Side-chain replacements in a minibinder against a flavin reductase

The starting design is a 67-residue helical minibinder that sits with its first two helices against a flavin reductase from an unclassified member of the Cyanobacteriota. No binder here was made or tested; structures and outcomes alike are computed.

Target sequence: MSTTVGQQAPETFAKALGRVASGIYIISTGRLPDAQGMLTSWVMQAGFEPPQLTIAVARERSILPKLAVGSMLVVNILGEQSNELMKPFVKTQDNAFESLSTEQNEFGVILKDAVAFLNAEVKDQWVLGDHVVLQCLVHEGKMLREDIQPWVHVRKNGFNY

Starting design: GYEKYPTKEDRLFAIFADFFVEHRREEGKETTVDAIFEEYSDFMNEFAPGYADREEMRGFLEKAIAQ

The predicted pose of the binder on its target:
Amino acid sequence: MSTTVGQQAPETFAKALGRVASGIYIISTGRLPDAQGMLTSWVMQAGFEPPQLTIAVARERSILPKLAVGSMLVVNILGEQSNELMKPFVKTQDNAFESLSTEQNEFGVILKDAVAFLNAEVKDQWVLGDHVVLQCLVHEGKMLREDIQPWVHVRKNGFNY
Amino acid sequence: GYEKYPTKEDRLFAIFADFFVEHRREEGKETTVDAIFEEYSDFMNEFAPGYADREEMRGFLEKAIAQ
């Protein structure tokens, strides 16, 4: 059926879509101990003036109601030598940040072992099929570990993960 | 480590497999492939289905469990 996403993607198209590279990130919002985090790969720079990002979030994600327009968040950029930062976020749990070295600010929770962080504000949202895209204004940020490479993630199949 | 895997995709699959096994062992839960697929289905659905092939992921899980 033409309305079913994966069934409309031929083998060659699915492979090509999987080559759209991304990073790996932990998005955080709120204040400890109630802060929430989300492991995601769909963060993309979207402008220089003003400095902006887009973040695509699946419509069903439980963090999404906390990322309404006007919400503050931290984008924690992960590297290949900071994989342990992902472990608490591969499952649903209330205490994901307890095992990590963190710093709280007015935007959210910084993971101190990340490559870098960006403090951002949700300015708008668009529903794009099965995802909501957040337009985020970048307020500030800082390099934390200049000696490690950020993840570059690609997929073998853009529809069959 | 994970640098032994030739692709970034395989490295990430291996990393997630190790984390799933570690979580279940730390919690004292049965650590089988089927139990892991059952528990972590929400992550798989929410992370933009990051696992391209359940049979391939099964292979990584079997290796992680054997450790």

The binder's Leu12, Phe16, Phe19 and Phe43 cover a hydrophobic patch formed by target Leu39, Met86 and Val90. Around it, acidic binder residues pair with target Lys87, Lys91 and Lys156. Each trial alters the parent sequence, meaning the best design so far, and is compared with it. Residues belong to the binder unless marked as the target's.

Trial 1, p.Phe47Trp, is computed to bind more tightly. Phe47, in the second helix, rests on target Leu39 and Thr40. Tryptophan keeps both contacts, reaches target Tyr161 and hydrogen-bonds through its backbone to target Asn160. The larger ring probably spans this surface better, and it is carried forward.

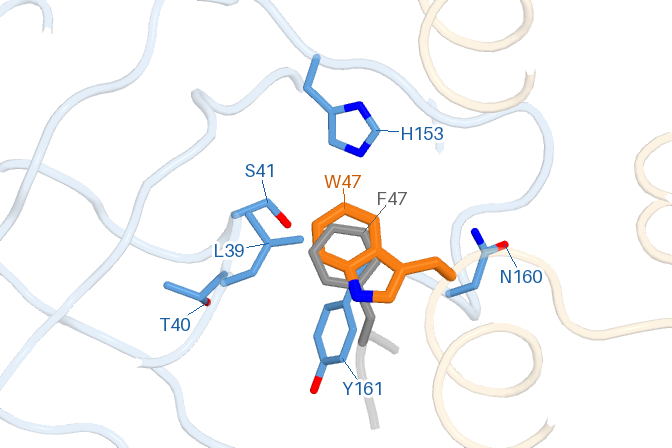
The p.Phe47Trp replacement, with the old side chain gray, the new one orange and target residues including Leu39, Thr40 and Tyr161 blue. Only one of the repeated predictions is pictured each time, with dashes for its possible hydrogen bonds; the description keeps to bonds found in a majority of the models.

With p.Lys8Ser + p.His23Tyr in trial 2, predicted binding goes up. In the first helix, position 8 trades a salt bridge with target Glu80 for hydrogen bonds to target His153 and the backbone of target Val154. Tyr23 retains histidine's contacts with target Lys87 and Lys91 and adds a hydrogen bond to target Gln93. Either replacement could account for the gain, and both are kept.

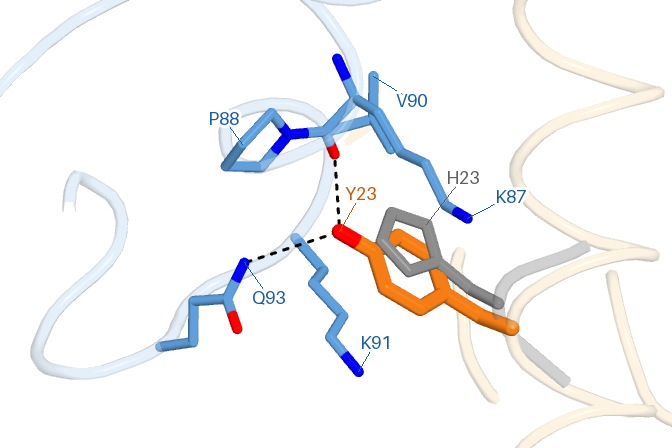
The p.His23Tyr replacement beside target Lys87, Lys91 and Gln93.

After p.Phe19His + p.Tyr23Leu + p.Glu27Thr in trial 3, the predicted affinity is far lower. Along the first helix, position 19 loses target Glu84 and Met86, Leu23 cannot make tyrosine's hydrogen bonds, and Thr27 lacks the charge to pair with target Lys91. The binder also shifts, and the three effects cannot be separated.

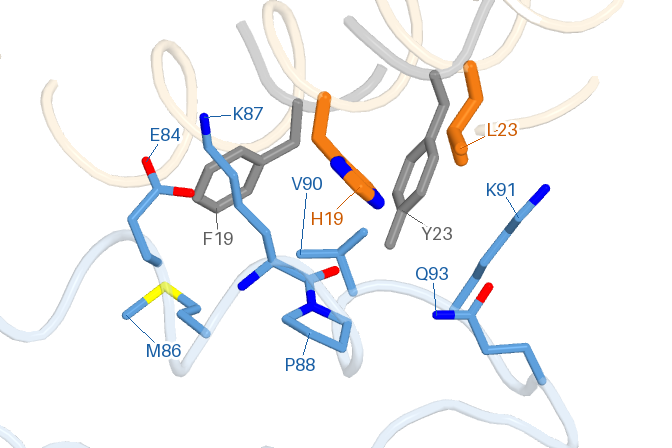
The p.Phe19His + p.Tyr23Leu replacements near target Met86, Lys87, Val90 and Lys91.

Trial 4, p.Arg11Ser, gives much weaker computed binding. Arg11 lies against target Trp151, whereas serine hydrogen-bonds to the backbone of target Tyr161 in a displaced binder. Glu9 also loses contacts with target Arg155 and Lys156, so the long arginine may help position the first helix.

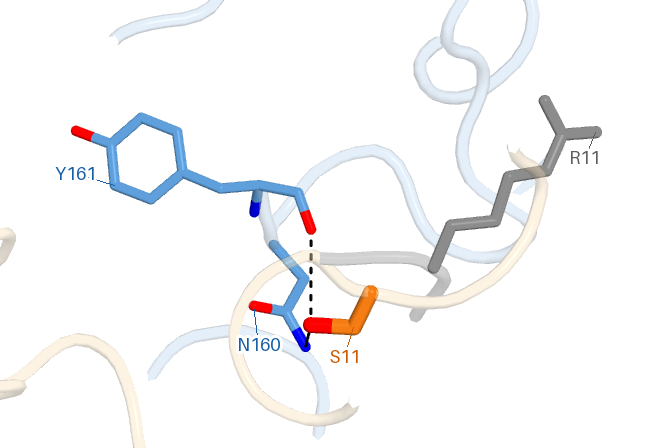
The p.Arg11Ser replacement with target Asn160 and Tyr161.

With p.Thr7Tyr in trial 5, predicted binding stays about level. Threonine, just before the first helix, only grazes target Lys156, while tyrosine settles against it. More contact with a flexible lysine apparently adds little, and Thr7 stays.

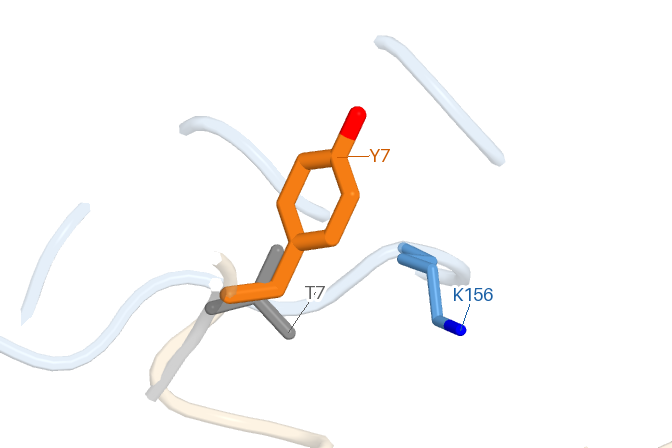
The p.Thr7Tyr replacement beside target Lys156.

After p.Ala52Gly in trial 6, the modelled affinity is about the same. Neither residue at this loop position makes lasting contact with the target, which may explain why the methyl group matters little. The parent sequence keeps alanine.

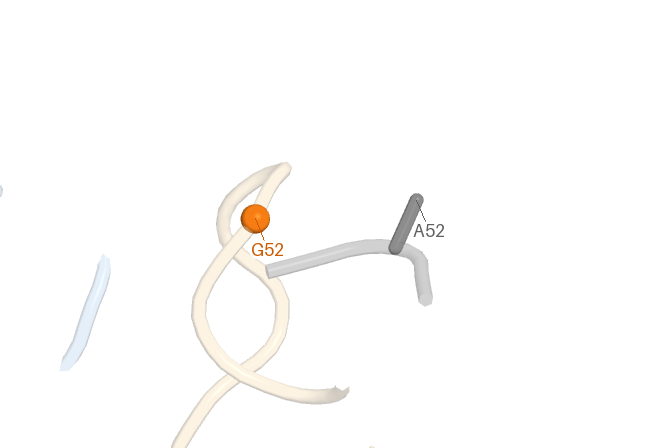
The p.Ala52Gly replacement, with no target residue near enough to draw.

Trial 7, p.Ser8Arg, is computed to bind much more weakly. Arginine restores a salt bridge to target Glu80 but gives up serine's hydrogen bonds to target His153 and Val154. A small hydroxyl-bearing side chain seems to suit this target strand better than a long, charged one.

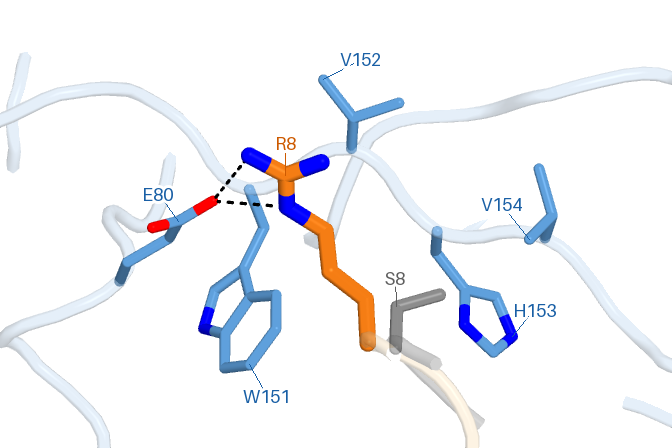
The p.Ser8Arg replacement among target Glu80, His153 and Val154.

With p.Phe19Ile + p.Met57Ser + p.Lys63Glu in trial 8, predicted binding rises. Isoleucine, smaller but still hydrophobic, leaves target Glu84 while staying on target Met86, Lys87 and Val90. Positions 57 and 63, in the third helix, have no stable target contact before or after. Elsewhere, Tyr2 gains a hydrogen bond to target Asn83. No single replacement can be credited, and all three enter the parent sequence.

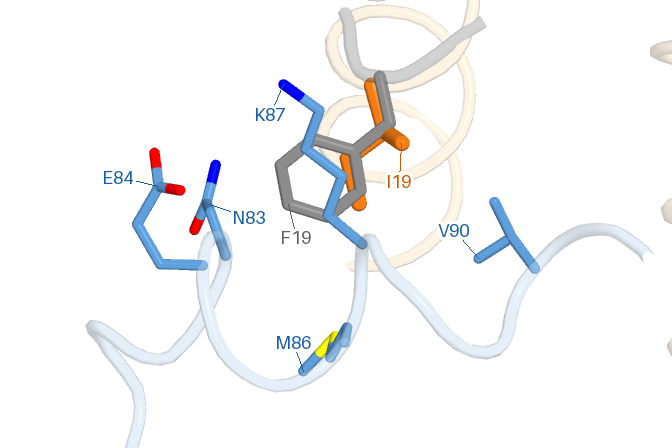
The p.Phe19Ile replacement near target Glu84, Met86, Lys87 and Val90.

After p.Trp47Phe in trial 9, the predicted affinity is lower. Phenylalanine holds on to target Tyr161 but loses tryptophan's contacts with target Leu39, Thr40 and Ser41. This reversal of the first trial supports the idea that the broader ring bridges both surfaces, and Trp47 remains.

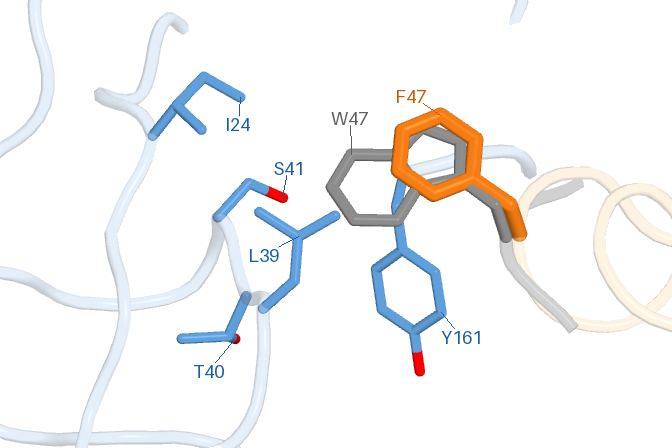
The p.Trp47Phe replacement with target Leu39, Thr40, Ser41 and Tyr161.

Trial 10, p.Ile15Phe + p.Tyr23Asp + p.Trp47Asn, gives far weaker computed binding. Position 15, in the first helix, exchanges target Trp151 for target Met86 and Lys87. Asp23 pairs with target Lys91 but lacks tyrosine's hydrogen bonds, Asn47 makes no lasting contact, and the binder moves. The new contacts seemingly cannot offset the loss of two well-placed rings.

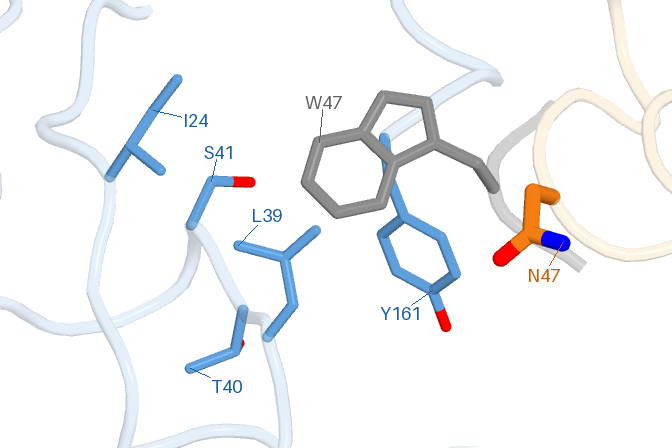
The p.Trp47Asn replacement near target Leu39, Thr40 and Tyr161.

With p.Ser8Asn + p.Glu9Thr + p.Glu27Gln in trial 11, predicted binding falls sharply. Asn8 loses serine's hydrogen bonds to target Trp151 and His153. Thr9 bonds to the backbone of target Val154 in place of glutamate's contacts with target Arg155, Lys156 and Asn160. Neutral Gln27 forfeits the salt bridge to target Lys91. Any of these losses could contribute.

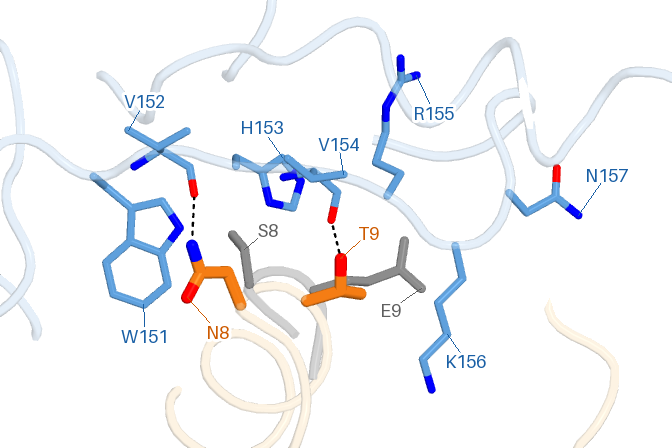
The p.Ser8Asn + p.Glu9Thr replacements along target Trp151 to Asn157.

After p.Glu9Gln + p.Ile15Phe + p.Trp47Phe in trial 12, the expected affinity is much lower. Gln9 gains hydrogen bonds to the target's backbone but carries no charge to complement target Arg155 and Lys156. Phe15 again leaves target Trp151, and Phe47 touches only target Tyr161. The drop exceeds that for p.Trp47Phe alone, suggesting a cost from one or both of its companions.

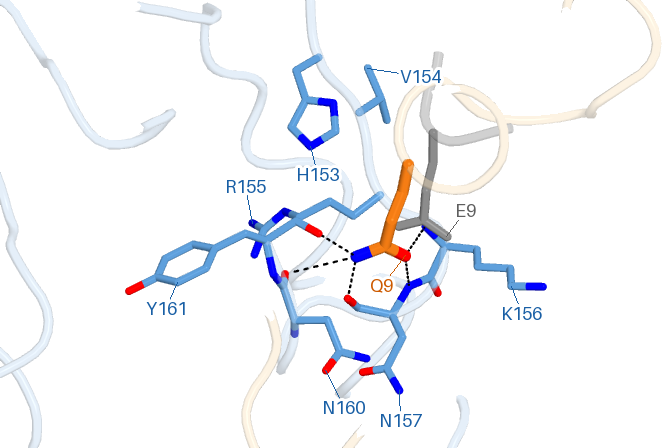
The p.Glu9Gln replacement beside target Arg155, Lys156, Asn160 and Tyr161.

Trial 13, p.Glu9Gln + p.Tyr23Gln, is computed to bind far more weakly. Here Gln9 loses the hydrogen bonds to target Lys156 and Asn160, while Gln23 only brushes target Lys87 and Lys91 and misses target Gln93. A flexible amide is probably a poor substitute for a ring lying along lysine side chains, though the lost charge may matter too.

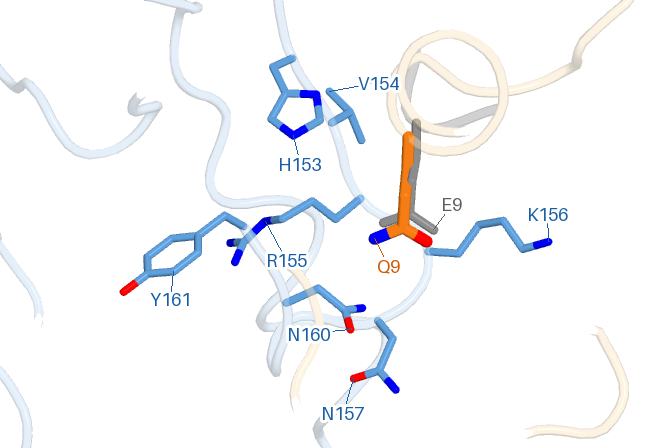
The p.Glu9Gln replacement near target Val154, Arg155 and Lys156.

With p.Ile15Leu + p.Ile19Asp + p.Glu39Trp in trial 14, predicted binding drops steeply. In the parent sequence, Ile15 touches target Asn83 and Trp151, Ile19 covers target Met86 and Val90, and Glu39 in the second helix pairs with target Lys91. The variant cannot be placed reliably, so its contacts are unknown. Putting a charge on the hydrophobic patch is one plausible cause.

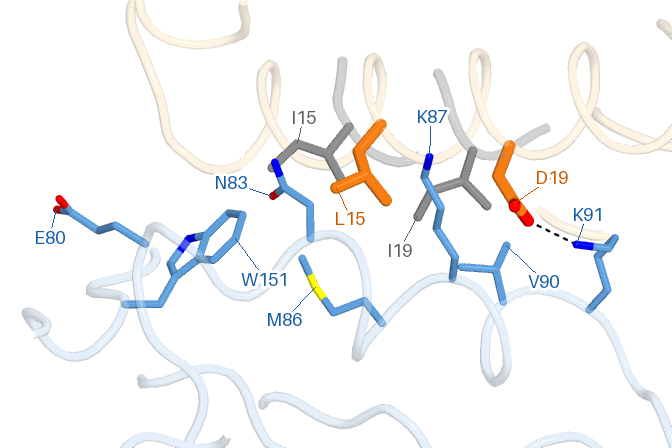
The p.Ile15Leu + p.Ile19Asp replacements with target Asn83, Met86, Val90 and Trp151.

After p.Tyr2Asn + p.Glu9Gln + p.Trp47Val in trial 15, the modelled affinity is far lower. Asn2, near the binder's amino terminus, loses the hydrogen bond to target Asn83. Gln9 still bonds to target Lys156 and Asn160 but is uncharged. Val47 keeps only a backbone hydrogen bond to target Tyr161, presumably being too short to cover tryptophan's footprint.

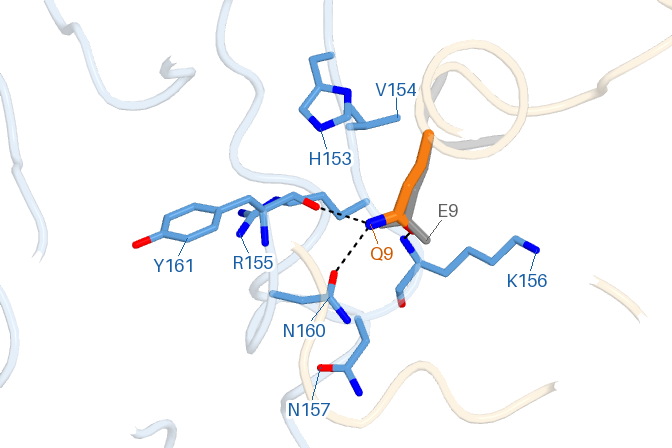
The p.Glu9Gln replacement among target His153, Arg155, Lys156 and Asn160.

Trial 16, p.Phe43Trp + p.Ala48Thr, gives much weaker computed binding. Position 43 in the second helix still meets target Val90, and position 48 in the following loop still meets target Asn160. Phe20 loses touch with target Val90, hinting at crowding, but the contacts do not clearly explain so large a fall.

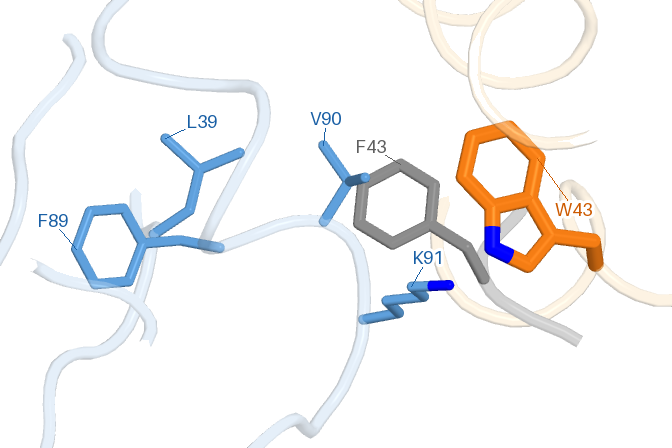
The p.Phe43Trp replacement near target Leu39, Phe89 and Val90.

With p.Phe20Met + p.Trp47Phe in trial 17, predicted binding goes down sharply. Met20, in the first helix, rests on target Val90 as phenylalanine does, while Phe47 loses target Thr40 and Ser41. The salt bridge from Glu39 to target Lys91 also disappears. Since p.Trp47Phe alone costs less, the rigid ring at position 20 may help support the interface.

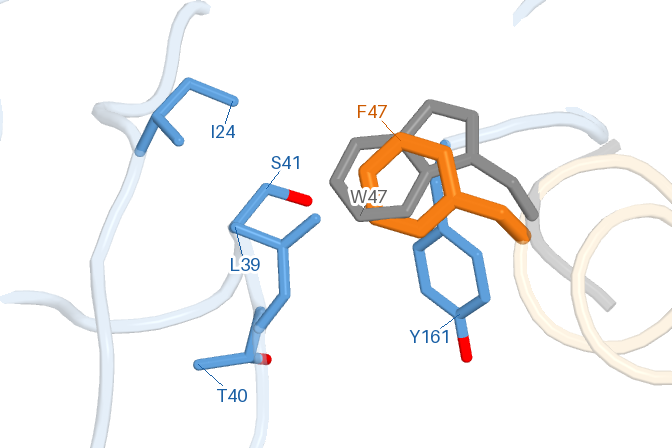
The p.Trp47Phe replacement beside target Leu39, Thr40, Ser41 and Tyr161.

The best design overall is the one from trial 8, carrying p.Lys8Ser + p.Phe19Ile + p.His23Tyr + p.Phe47Trp + p.Met57Ser + p.Lys63Glu. It is predicted to bind far better than the starting design, with a confidently modelled interface.

Final design: GYEKYPTSEDRLFAIFADIFVEYRREEGKETTVDAIFEEYSDFMNEWAPGYADREESRGFLEEAIAQ

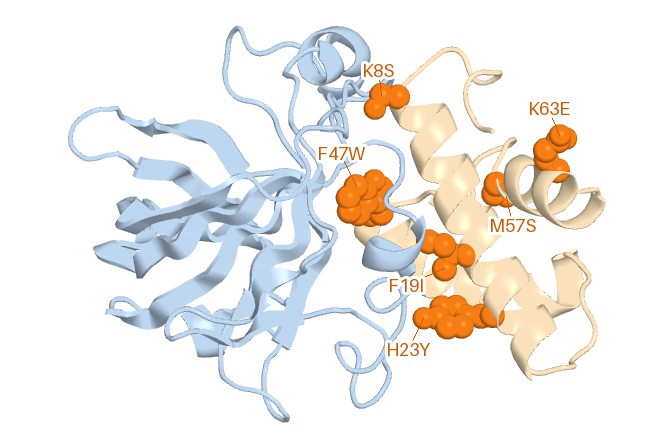
The whole final complex, with the target pale blue, the binder pale orange and side chains that differ from the start as orange spheres.

Against this target, the predictions favor a hydrophobic center, with Leu12, Phe16, Ile19, Phe20 and Phe43 covering target Leu39, Met86 and Val90, and Ile15 against target Trp151. The clearest preference is for tryptophan at position 47, broad enough to reach from target Leu39, Thr40 and Ser41 to target Tyr161. Single replacements also favor a small, polar serine over arginine at position 8, and arginine over serine at position 11.

On the less direct evidence of combined replacements, the predictions favor a hydrogen-bonding aromatic ring at position 23, glutamate at position 9 beside target Arg155 and Lys156, and glutamate at position 27 facing target Lys91. They argue against shrinking the side chains at positions 23 and 47, neutralizing those glutamates, making position 19 polar or charged, and adding bulk at positions 43 and 48 together.